Interviewer: The target is an OmpA family protein from Pseudenhygromyxa sp. WMMC2535, possibly a single domain of it. The site covers a helix, a nearby strand and the segment joining them.

The target sequence is MQVTAVVVDAGIIEACGIQSNNAYFDYDSAKLDPATRALLSEIADCFDDGPLAGEGLELIGHADPRGSDEYNLELGESRAQSVARVLIANGMSPTHVEVESQGEALAHEDPERWPEDRRVDVRLGS

The starting nanobody is QVQLVESGGGLVQPGGSLRLSCVDSRSSKGVYAKNWYRQAPGKERELVAALVTGDLTKYADSVKGRFTISRDNAKNTVYLQMRDLKPEDTAVYYCNLNLIGRGADNPWGQGTQVTVSS

Co-folded model of the target and the binder:
Amino acid sequence: MQVTAVVVDAGIIEACGIQSNNAYFDYDSAKLDPATRALLSEIADCFDDGPLAGEGLELIGHADPRGSDEYNLELGESRAQSVARVLIANGMSPTHVEVESQGEALAHEDPERWPEDRRVDVRLGS
Amino acid sequence: QVQLVESGGGLVQPGGSLRLSCVDSRSSKGVYAKNWYRQAPGKERELVAALVTGDLTKYADSVKGRFTISRDNAKNTVYLQMRDLKPEDTAVYYCNLNLIGRGADNPWGQGTQVTVSS
């Protein structure tokens, strides 16, 4: 199973009727591919005027452990901001989108799992 | 101490123009959105315009084509240029920043009054 760079909470997937979350970042990149942008458009519609209308959403950026702590914190921020921009462009209010970064704090020690660390988690906000 | 200070409001006739400014005195880092809201008496605060990182702008339908949000990062300032003002634009206008990791603690200004009357 491939690790996606955008990991959507199961509650959001179920509520929004989302069929797929195929998304990834390159090793040192915050760029999003077209499939990821399409997924985020579906999520934005769901929170704008769909089943989760009025709810908040939290984005948490992560990085694998290569590089400094400071660099990876900024990379996580950049990744989460890229996701936020797409959600807002597709209808979400900025006040409903929270952005955080964990950098490498939750990264795996095993290099074979580093693709799982290169991600943005998409969760229901409090 | 107030972090965000709005200015530029005032009394203007319909069809007139105003430019609002919001200065971030702390030069905040991690800003991913800069926003203008307004609140008319007896109404809920509403988003008027947002400027998101990557130069994405978003406007309320009621102001599209008449209002423009912009920034001058060297001055830590965000602007709202309002043109073709209408009586229904009368409100207190607030600026607000979305900061990484701040959520409900995102800073707000104290507001500046805009009054459009004939």

How should we read the results?

Designer: Every structure and binding outcome here is computed, with no measurement behind it. Numbering is sequential along each chain and follows no antibody scheme.

Interviewer: Gain, loss or no change from Y32W+G54Q+K58W?

Designer: A large predicted gain. The starting nanobody has no reliable placement, but now Trp32 in CDR1 rests against the target's Gln81, Ile88, Val97 and Val99. In CDR2, Trp58 covers target Ile88, Ser93 and Pro94, while Gln54 grazes Arg85. The rings plausibly bury a hydrophobic patch, though this step cannot separate the swaps. This becomes the working design.

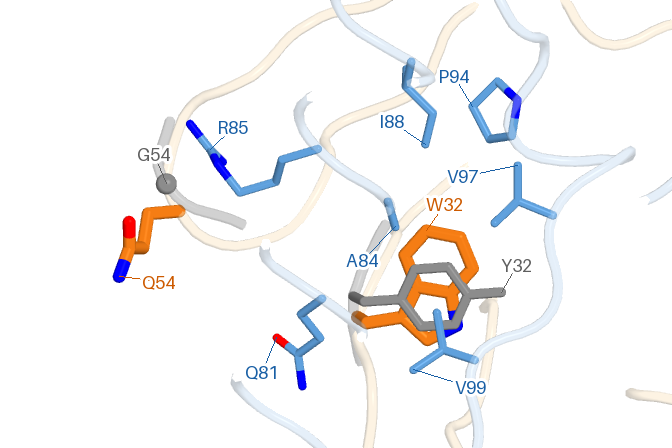
Y32W and G54Q, old side chains gray and new ones orange, with target residues including Gln81, Arg85 and Ile88 in blue. Each close-up shows one of several predicted models, with close polar atoms joined by dashes; the text follows the consensus of the predictions, so the two can differ.

Interviewer: Does N98L strengthen binding?

Designer: Yes, predicted binding is stronger. In CDR3, Asn98 hydrogen-bonds to the backbone of target Pro94, whereas Leu98 packs against that proline, as binder Trp32 now does too. Nonpolar contact seems to suit this spot better. Leu98 joins the working design.

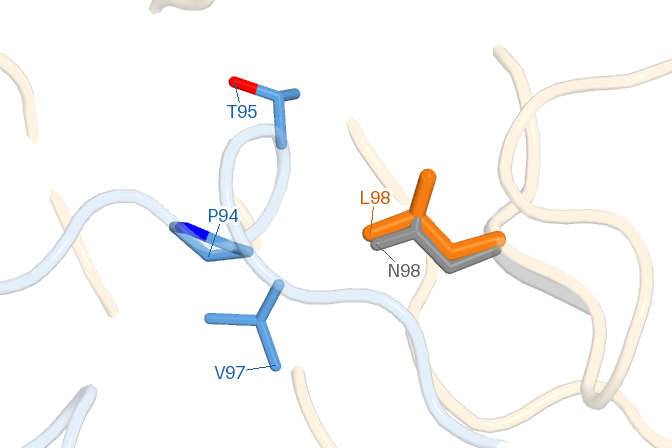
N98L beside target Pro94, Thr95 and Val97.

Interviewer: Could W58K weaken the interaction?

Designer: Yes, a large loss is predicted. Trp58 lies on target Ile88, Ser93 and Pro94 and hydrogen-bonds to the Gly91 backbone. Lysine offers only a hydrogen bond to the Ile88 backbone, and several contacts elsewhere disappear. A flexible, charged chain apparently cannot replace the broad ring, so Trp58 stays.

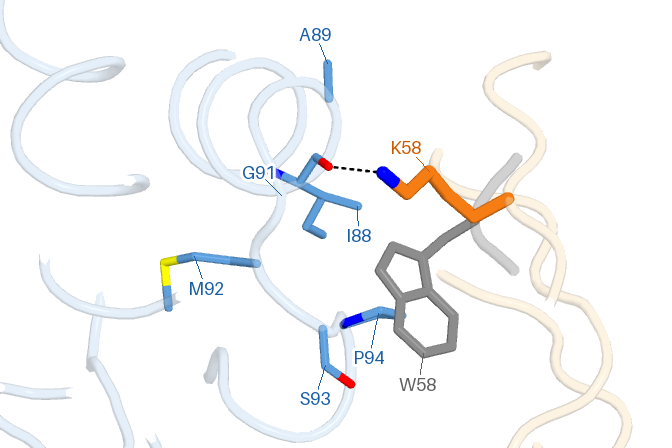
W58K with target Ile88, Gly91, Ser93 and Pro94.

Interviewer: Briefly, Q54H+L56V+G101N and binding?

Designer: Little predicted effect. His54 adds a hydrogen bond to target Arg85, while Val56 in CDR2 loses leucine's contact with target Ile88. In CDR3, Asn101 keeps the backbone hydrogen bond to target Val99 and also reaches Glu100 and Ser101. Gains and losses may cancel, and the working design is unchanged.

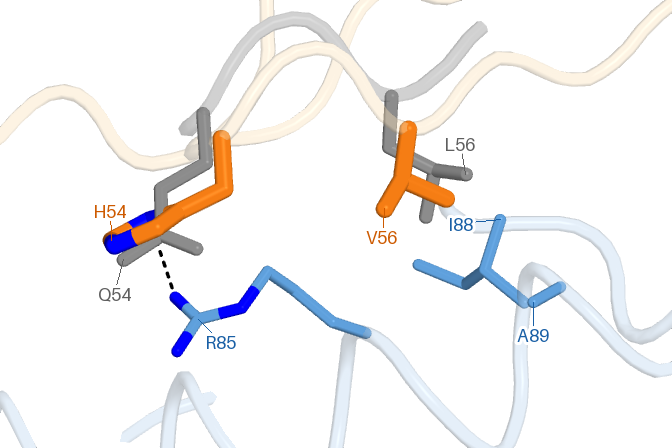
L56V and Q54H near target Arg85, Ile88 and Ala89.

Interviewer: Gain, loss or no change from W32Y+T53N+L99D?

Designer: A large computed loss. Tyr32 holds none of tryptophan's contacts steadily. In CDR2, Thr53 hydrogen-bonds to target Gln81 and Arg85, but Asn53 only brushes Arg85. Asp99 in CDR3 loses a faint touch on target Val99. The blame cannot be divided, and none is kept.

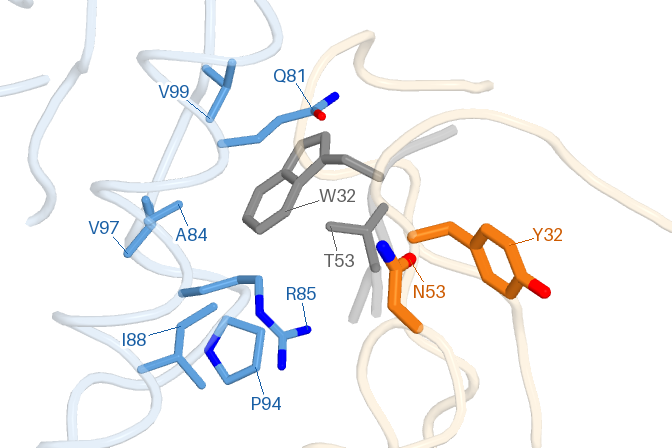
W32Y and T53N with target Gln81, Arg85, Ile88 and Val99.

Interviewer: Does T53S strengthen binding?

Designer: No, modelled binding gets weaker. Ser53 still touches target Arg85 but makes neither of threonine's hydrogen bonds, despite having a hydroxyl. Threonine's methyl group may help orient that hydroxyl. Thr53 stays.

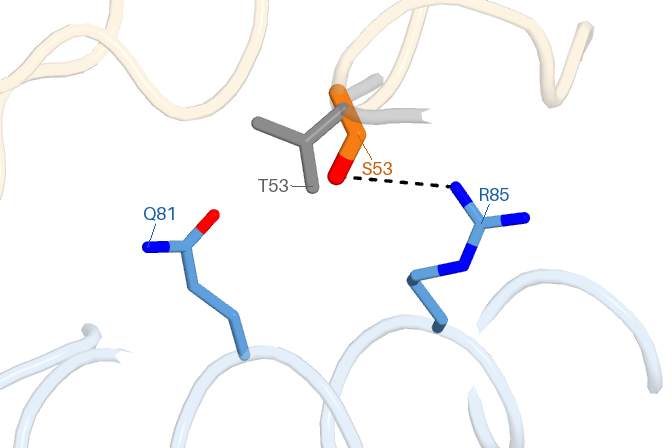
T53S beside target Gln81 and Arg85.

Interviewer: Could W32A+T53E+L56M weaken the interaction?

Designer: Yes, it is predicted to weaken it greatly, leaving no dependable binding position from which to read new contacts. Alanine removes the Trp32 ring, glutamate replaces the Thr53 hydroxyl, and methionine replaces a leucine that lies on target Arg85, Ile88 and Ala89. Any could contribute, and all are dropped.

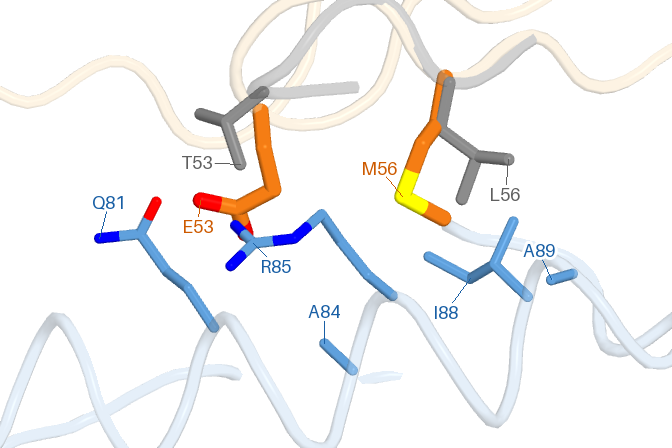
L56M and T53E laid onto the working design's pose, near target Gln81, Arg85 and Ile88.

Interviewer: In short, what does A50W+T53E+L56A do to binding?

Designer: It impairs predicted binding severely, and the placement becomes uncertain. Ala50 in CDR2 sits against target Pro94, where tryptophan may be too bulky. The other swaps remove the Thr53 hydroxyl and most of the Leu56 side chain, so crowding is only one possible cause. The working design stands.

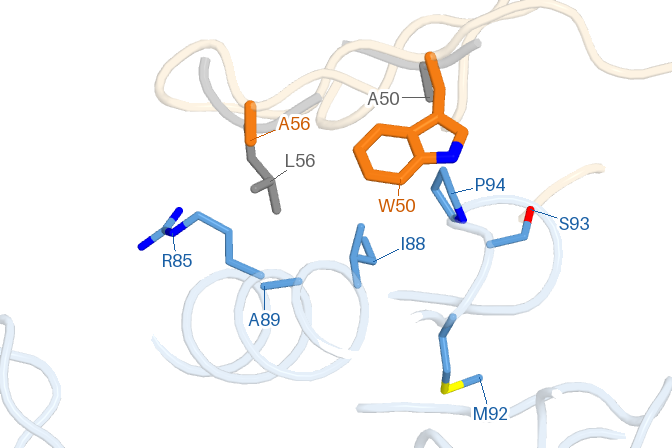
A50W and L56A with target Arg85, Ile88, Ala89 and Pro94.

Interviewer: Gain, loss or no change from T53D?

Designer: A predicted loss. Asp53 trades threonine's hydrogen bonds for a salt bridge with target Arg85, while binder Trp32 slips off target Pro94 and Val97. Pairing opposite charges apparently does not repay that disturbance, so threonine remains.

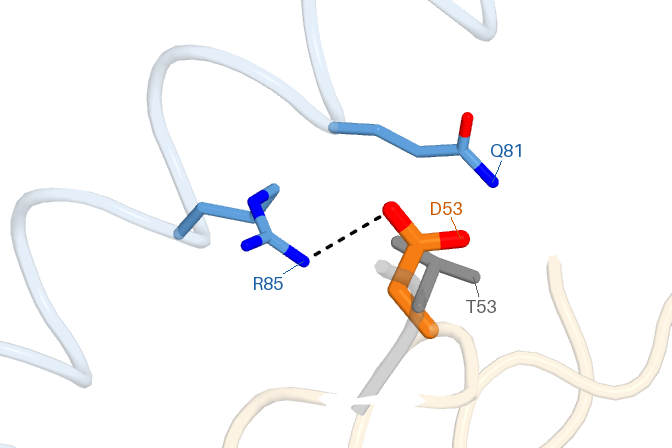
T53D beside target Gln81 and Arg85.

Interviewer: Does W32Y+V52G+L99I strengthen binding?

Designer: No, computed binding is far weaker, with no settled arrangement. Tyrosine shrinks the ring at binder position 32, and glycine removes a CDR2 side chain that touches target Ile88. Binder Leu99 has little contact to lose, although its swap cannot be cleared of blame. None carries forward.

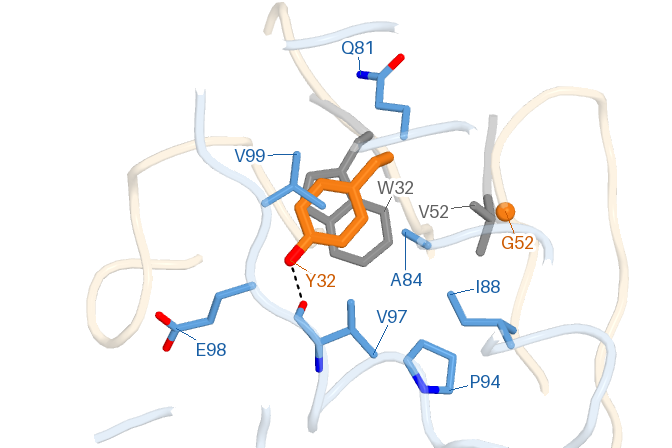
W32Y and V52G with target Gln81, Ile88, Pro94 and Val99.

Interviewer: Could V52R weaken the interaction?

Designer: Yes, the predicted weakening is large. Val52 nestles against target Ile88, and with arginine there the nanobody has no convincing placement. A long, positive side chain probably fits poorly beside that hydrophobic residue and near target Arg85. Valine stays.

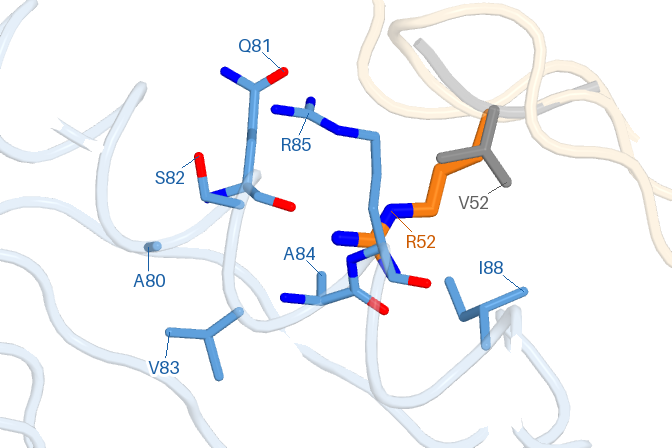
V52R laid onto the working design's pose, near target Gln81, Ala84, Arg85 and Ile88.

Interviewer: Briefly, W58Y and binding?

Designer: About the same, as modelled. Tyr58 covers target Ile88, Ser93 and Pro94 as tryptophan does, without the hydrogen bond to Gly91. Taken with the lysine result, this suggests that aromatic packing matters more than that bond. The working design keeps Trp58.

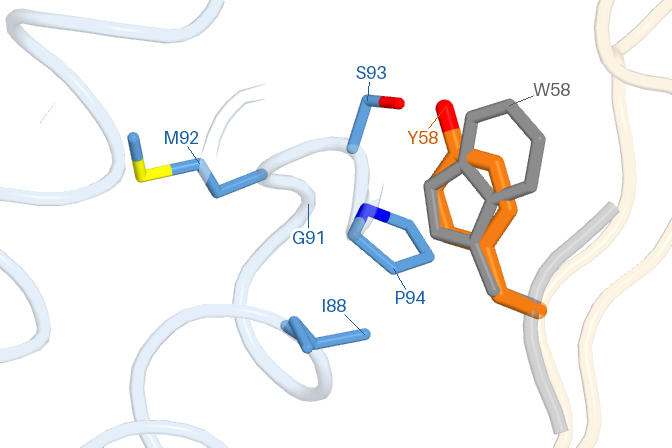
W58Y with target Ile88, Gly91, Ser93 and Pro94.

Interviewer: Gain, loss or no change from Q54G?

Designer: A loss is predicted. Gln54 leans on target Arg85, which glycine hardly reaches. This reversal isolates one of the first step's swaps and suggests that a side chain here helps, through contact or by making the loop less flexible. Gln54 is retained.

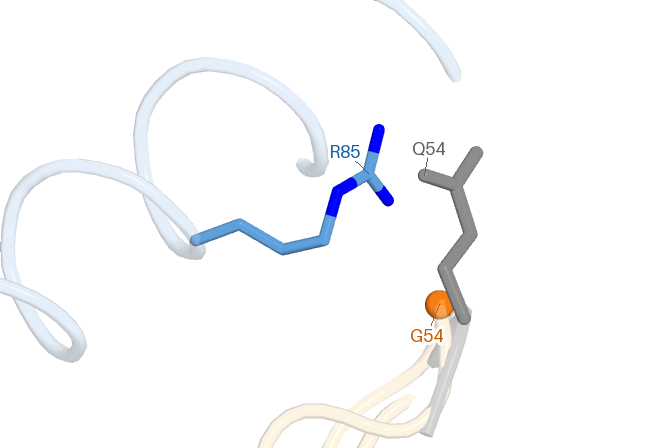
Q54G beside target Arg85.

Interviewer: Does T53W strengthen binding?

Designer: No, it is expected to get weaker. Trp53 keeps a hydrogen bond to target Gln81 and spreads over Gln81, Ala84, Arg85 and Val99. However, the hydrogen bond to Arg85 goes, and binder Trp32 and Gln54 each give up some packing. The ring may displace its neighbours, and it is not adopted.

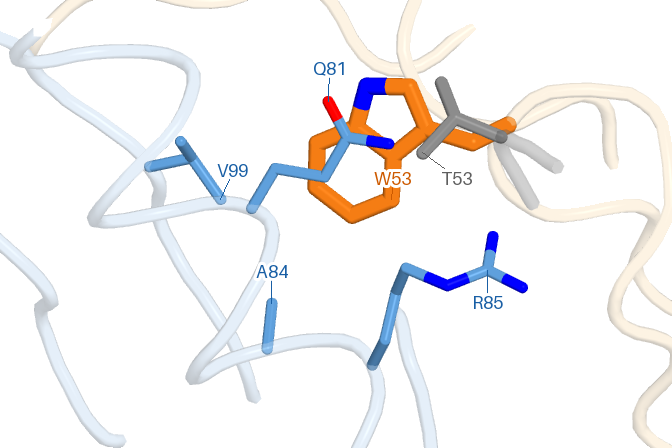
T53W with target Gln81, Ala84, Arg85 and Val99.

Interviewer: Could L56F+I100R+G101A weaken the interaction?

Designer: Yes, sharply in the prediction, and no trustworthy complex emerges. In the working design, Ile100 of CDR3 rests on target Glu77 and Val99, while binder Gly101 pairs backbones with that valine. Added charge or bulk could disturb this edge, as could a ring replacing Leu56 against the helix. All three are set aside.

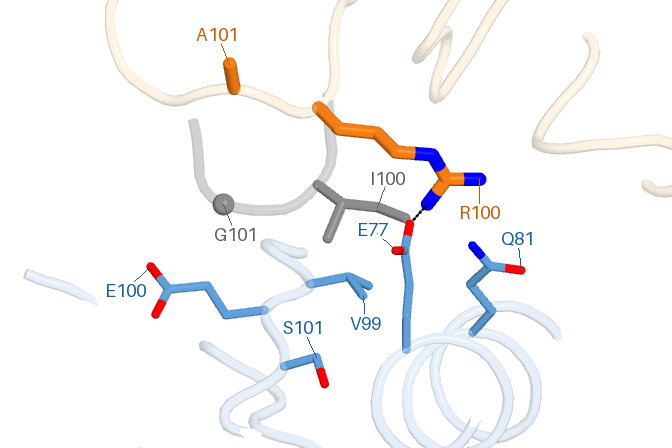
I100R and G101A near target Glu77, Val99 and Glu100.

Interviewer: In brief, I100K and binding?

Designer: It greatly impairs predicted binding. Lys100 only skims target Glu77 and Gln81, losing isoleucine's packing on Val99, and binder Trp32 loses target Ile88, Pro94 and Val97. A new salt bridge from binder Arg102 to target Glu100 does not compensate. The position seems to need hydrophobic packing despite the acid nearby, so Ile100 stays.

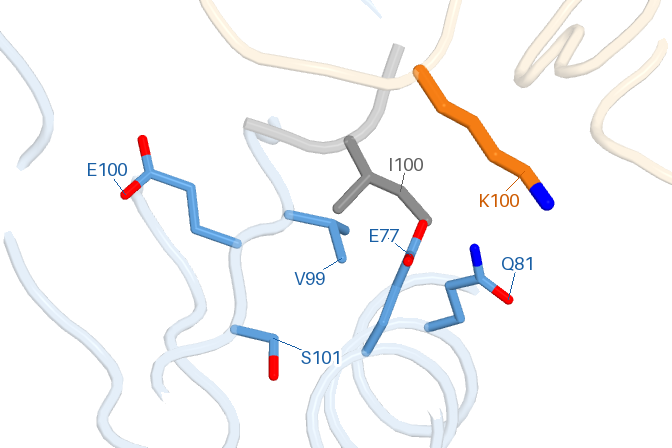
I100K with target Glu77, Gln81 and Val99.

Interviewer: Gain, loss or no change from L56S+W58I+I100M?

Designer: A large modelled loss, with no reliable docking. Binder Leu56 and Trp58 both cover target Ile88, and binder Ile100 covers target Val99. Changing them together alters packing on both helix and strand, so no single cause can be named. The working design is unchanged.

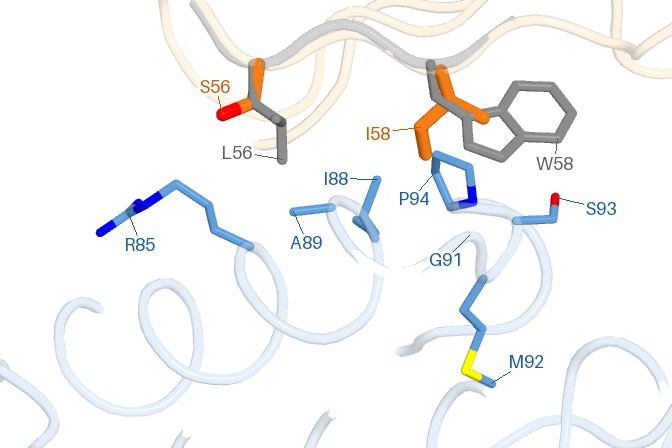
W58I and L56S laid onto the working design's pose, near target Arg85, Ile88 and Pro94.

Interviewer: Does W32V+A50E+T53N strengthen binding?

Designer: No, predicted binding is far weaker, and the new contacts cannot be read with confidence. Valine lacks the reach of Trp32, glutamate puts a charge where Ala50 meets target Pro94, and asparagine replaces the hydrogen-bonding Thr53. Each is a plausible cost, and none is kept.

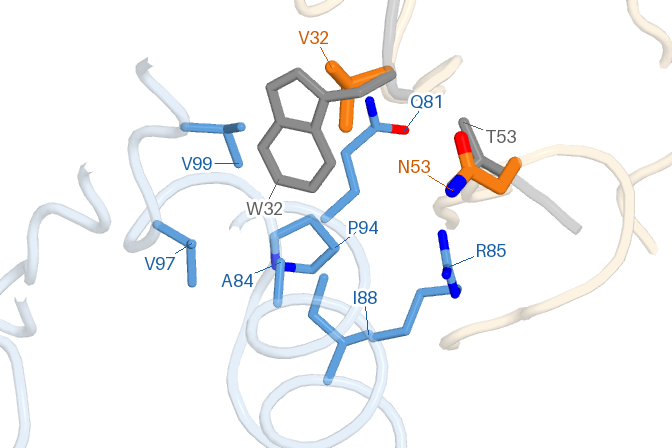
W32V and T53N laid onto the working design's pose, near target Gln81, Arg85, Ile88 and Val99.

Interviewer: Which design comes out best overall?

Designer: The one carrying Y32W+G54Q+K58W+N98L. It is predicted to bind far better than the start, with a confidently modelled interface.

Its sequence is QVQLVESGGGLVQPGGSLRLSCVDSRSSKGVWAKNWYRQAPGKERELVAALVTQDLTWYADSVKGRFTISRDNAKNTVYLQMRDLKPEDTAVYYCNLLLIGRGADNPWGQGTQVTVSS

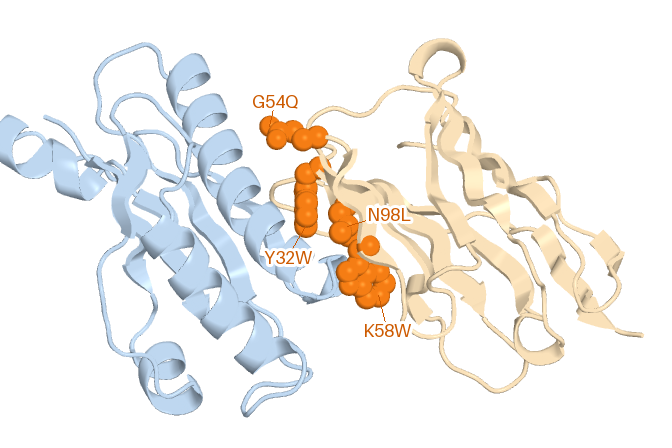
The whole final complex, target pale blue and binder pale orange, with side chains that differ from the start as orange spheres.

Interviewer: What does this target want from a binder?

Designer: The predictions favor hydrophobic cover over the target's Ile88, Pro94, Val97 and Val99. On the binder, that means tryptophan at 32, tryptophan or tyrosine at 58, and aliphatic side chains such as Val52, Leu98 and Ile100. Ala50 and Leu56 fill out the surface, although they, like Trp32, change only alongside other swaps. Framework Tyr37 and Leu47 rest on target Thr95, and the backbone at binder position 101 pairs with the target strand.

Beside target Gln81 and Arg85, they favor threonine at binder position 53 over serine, aspartate or tryptophan, and glutamine, or perhaps histidine, over glycine at 54. They argue against long, positive side chains at binder positions 52, 58 and 100, and against accepting a new salt bridge or a bigger ring at the expense of the packing around Trp32.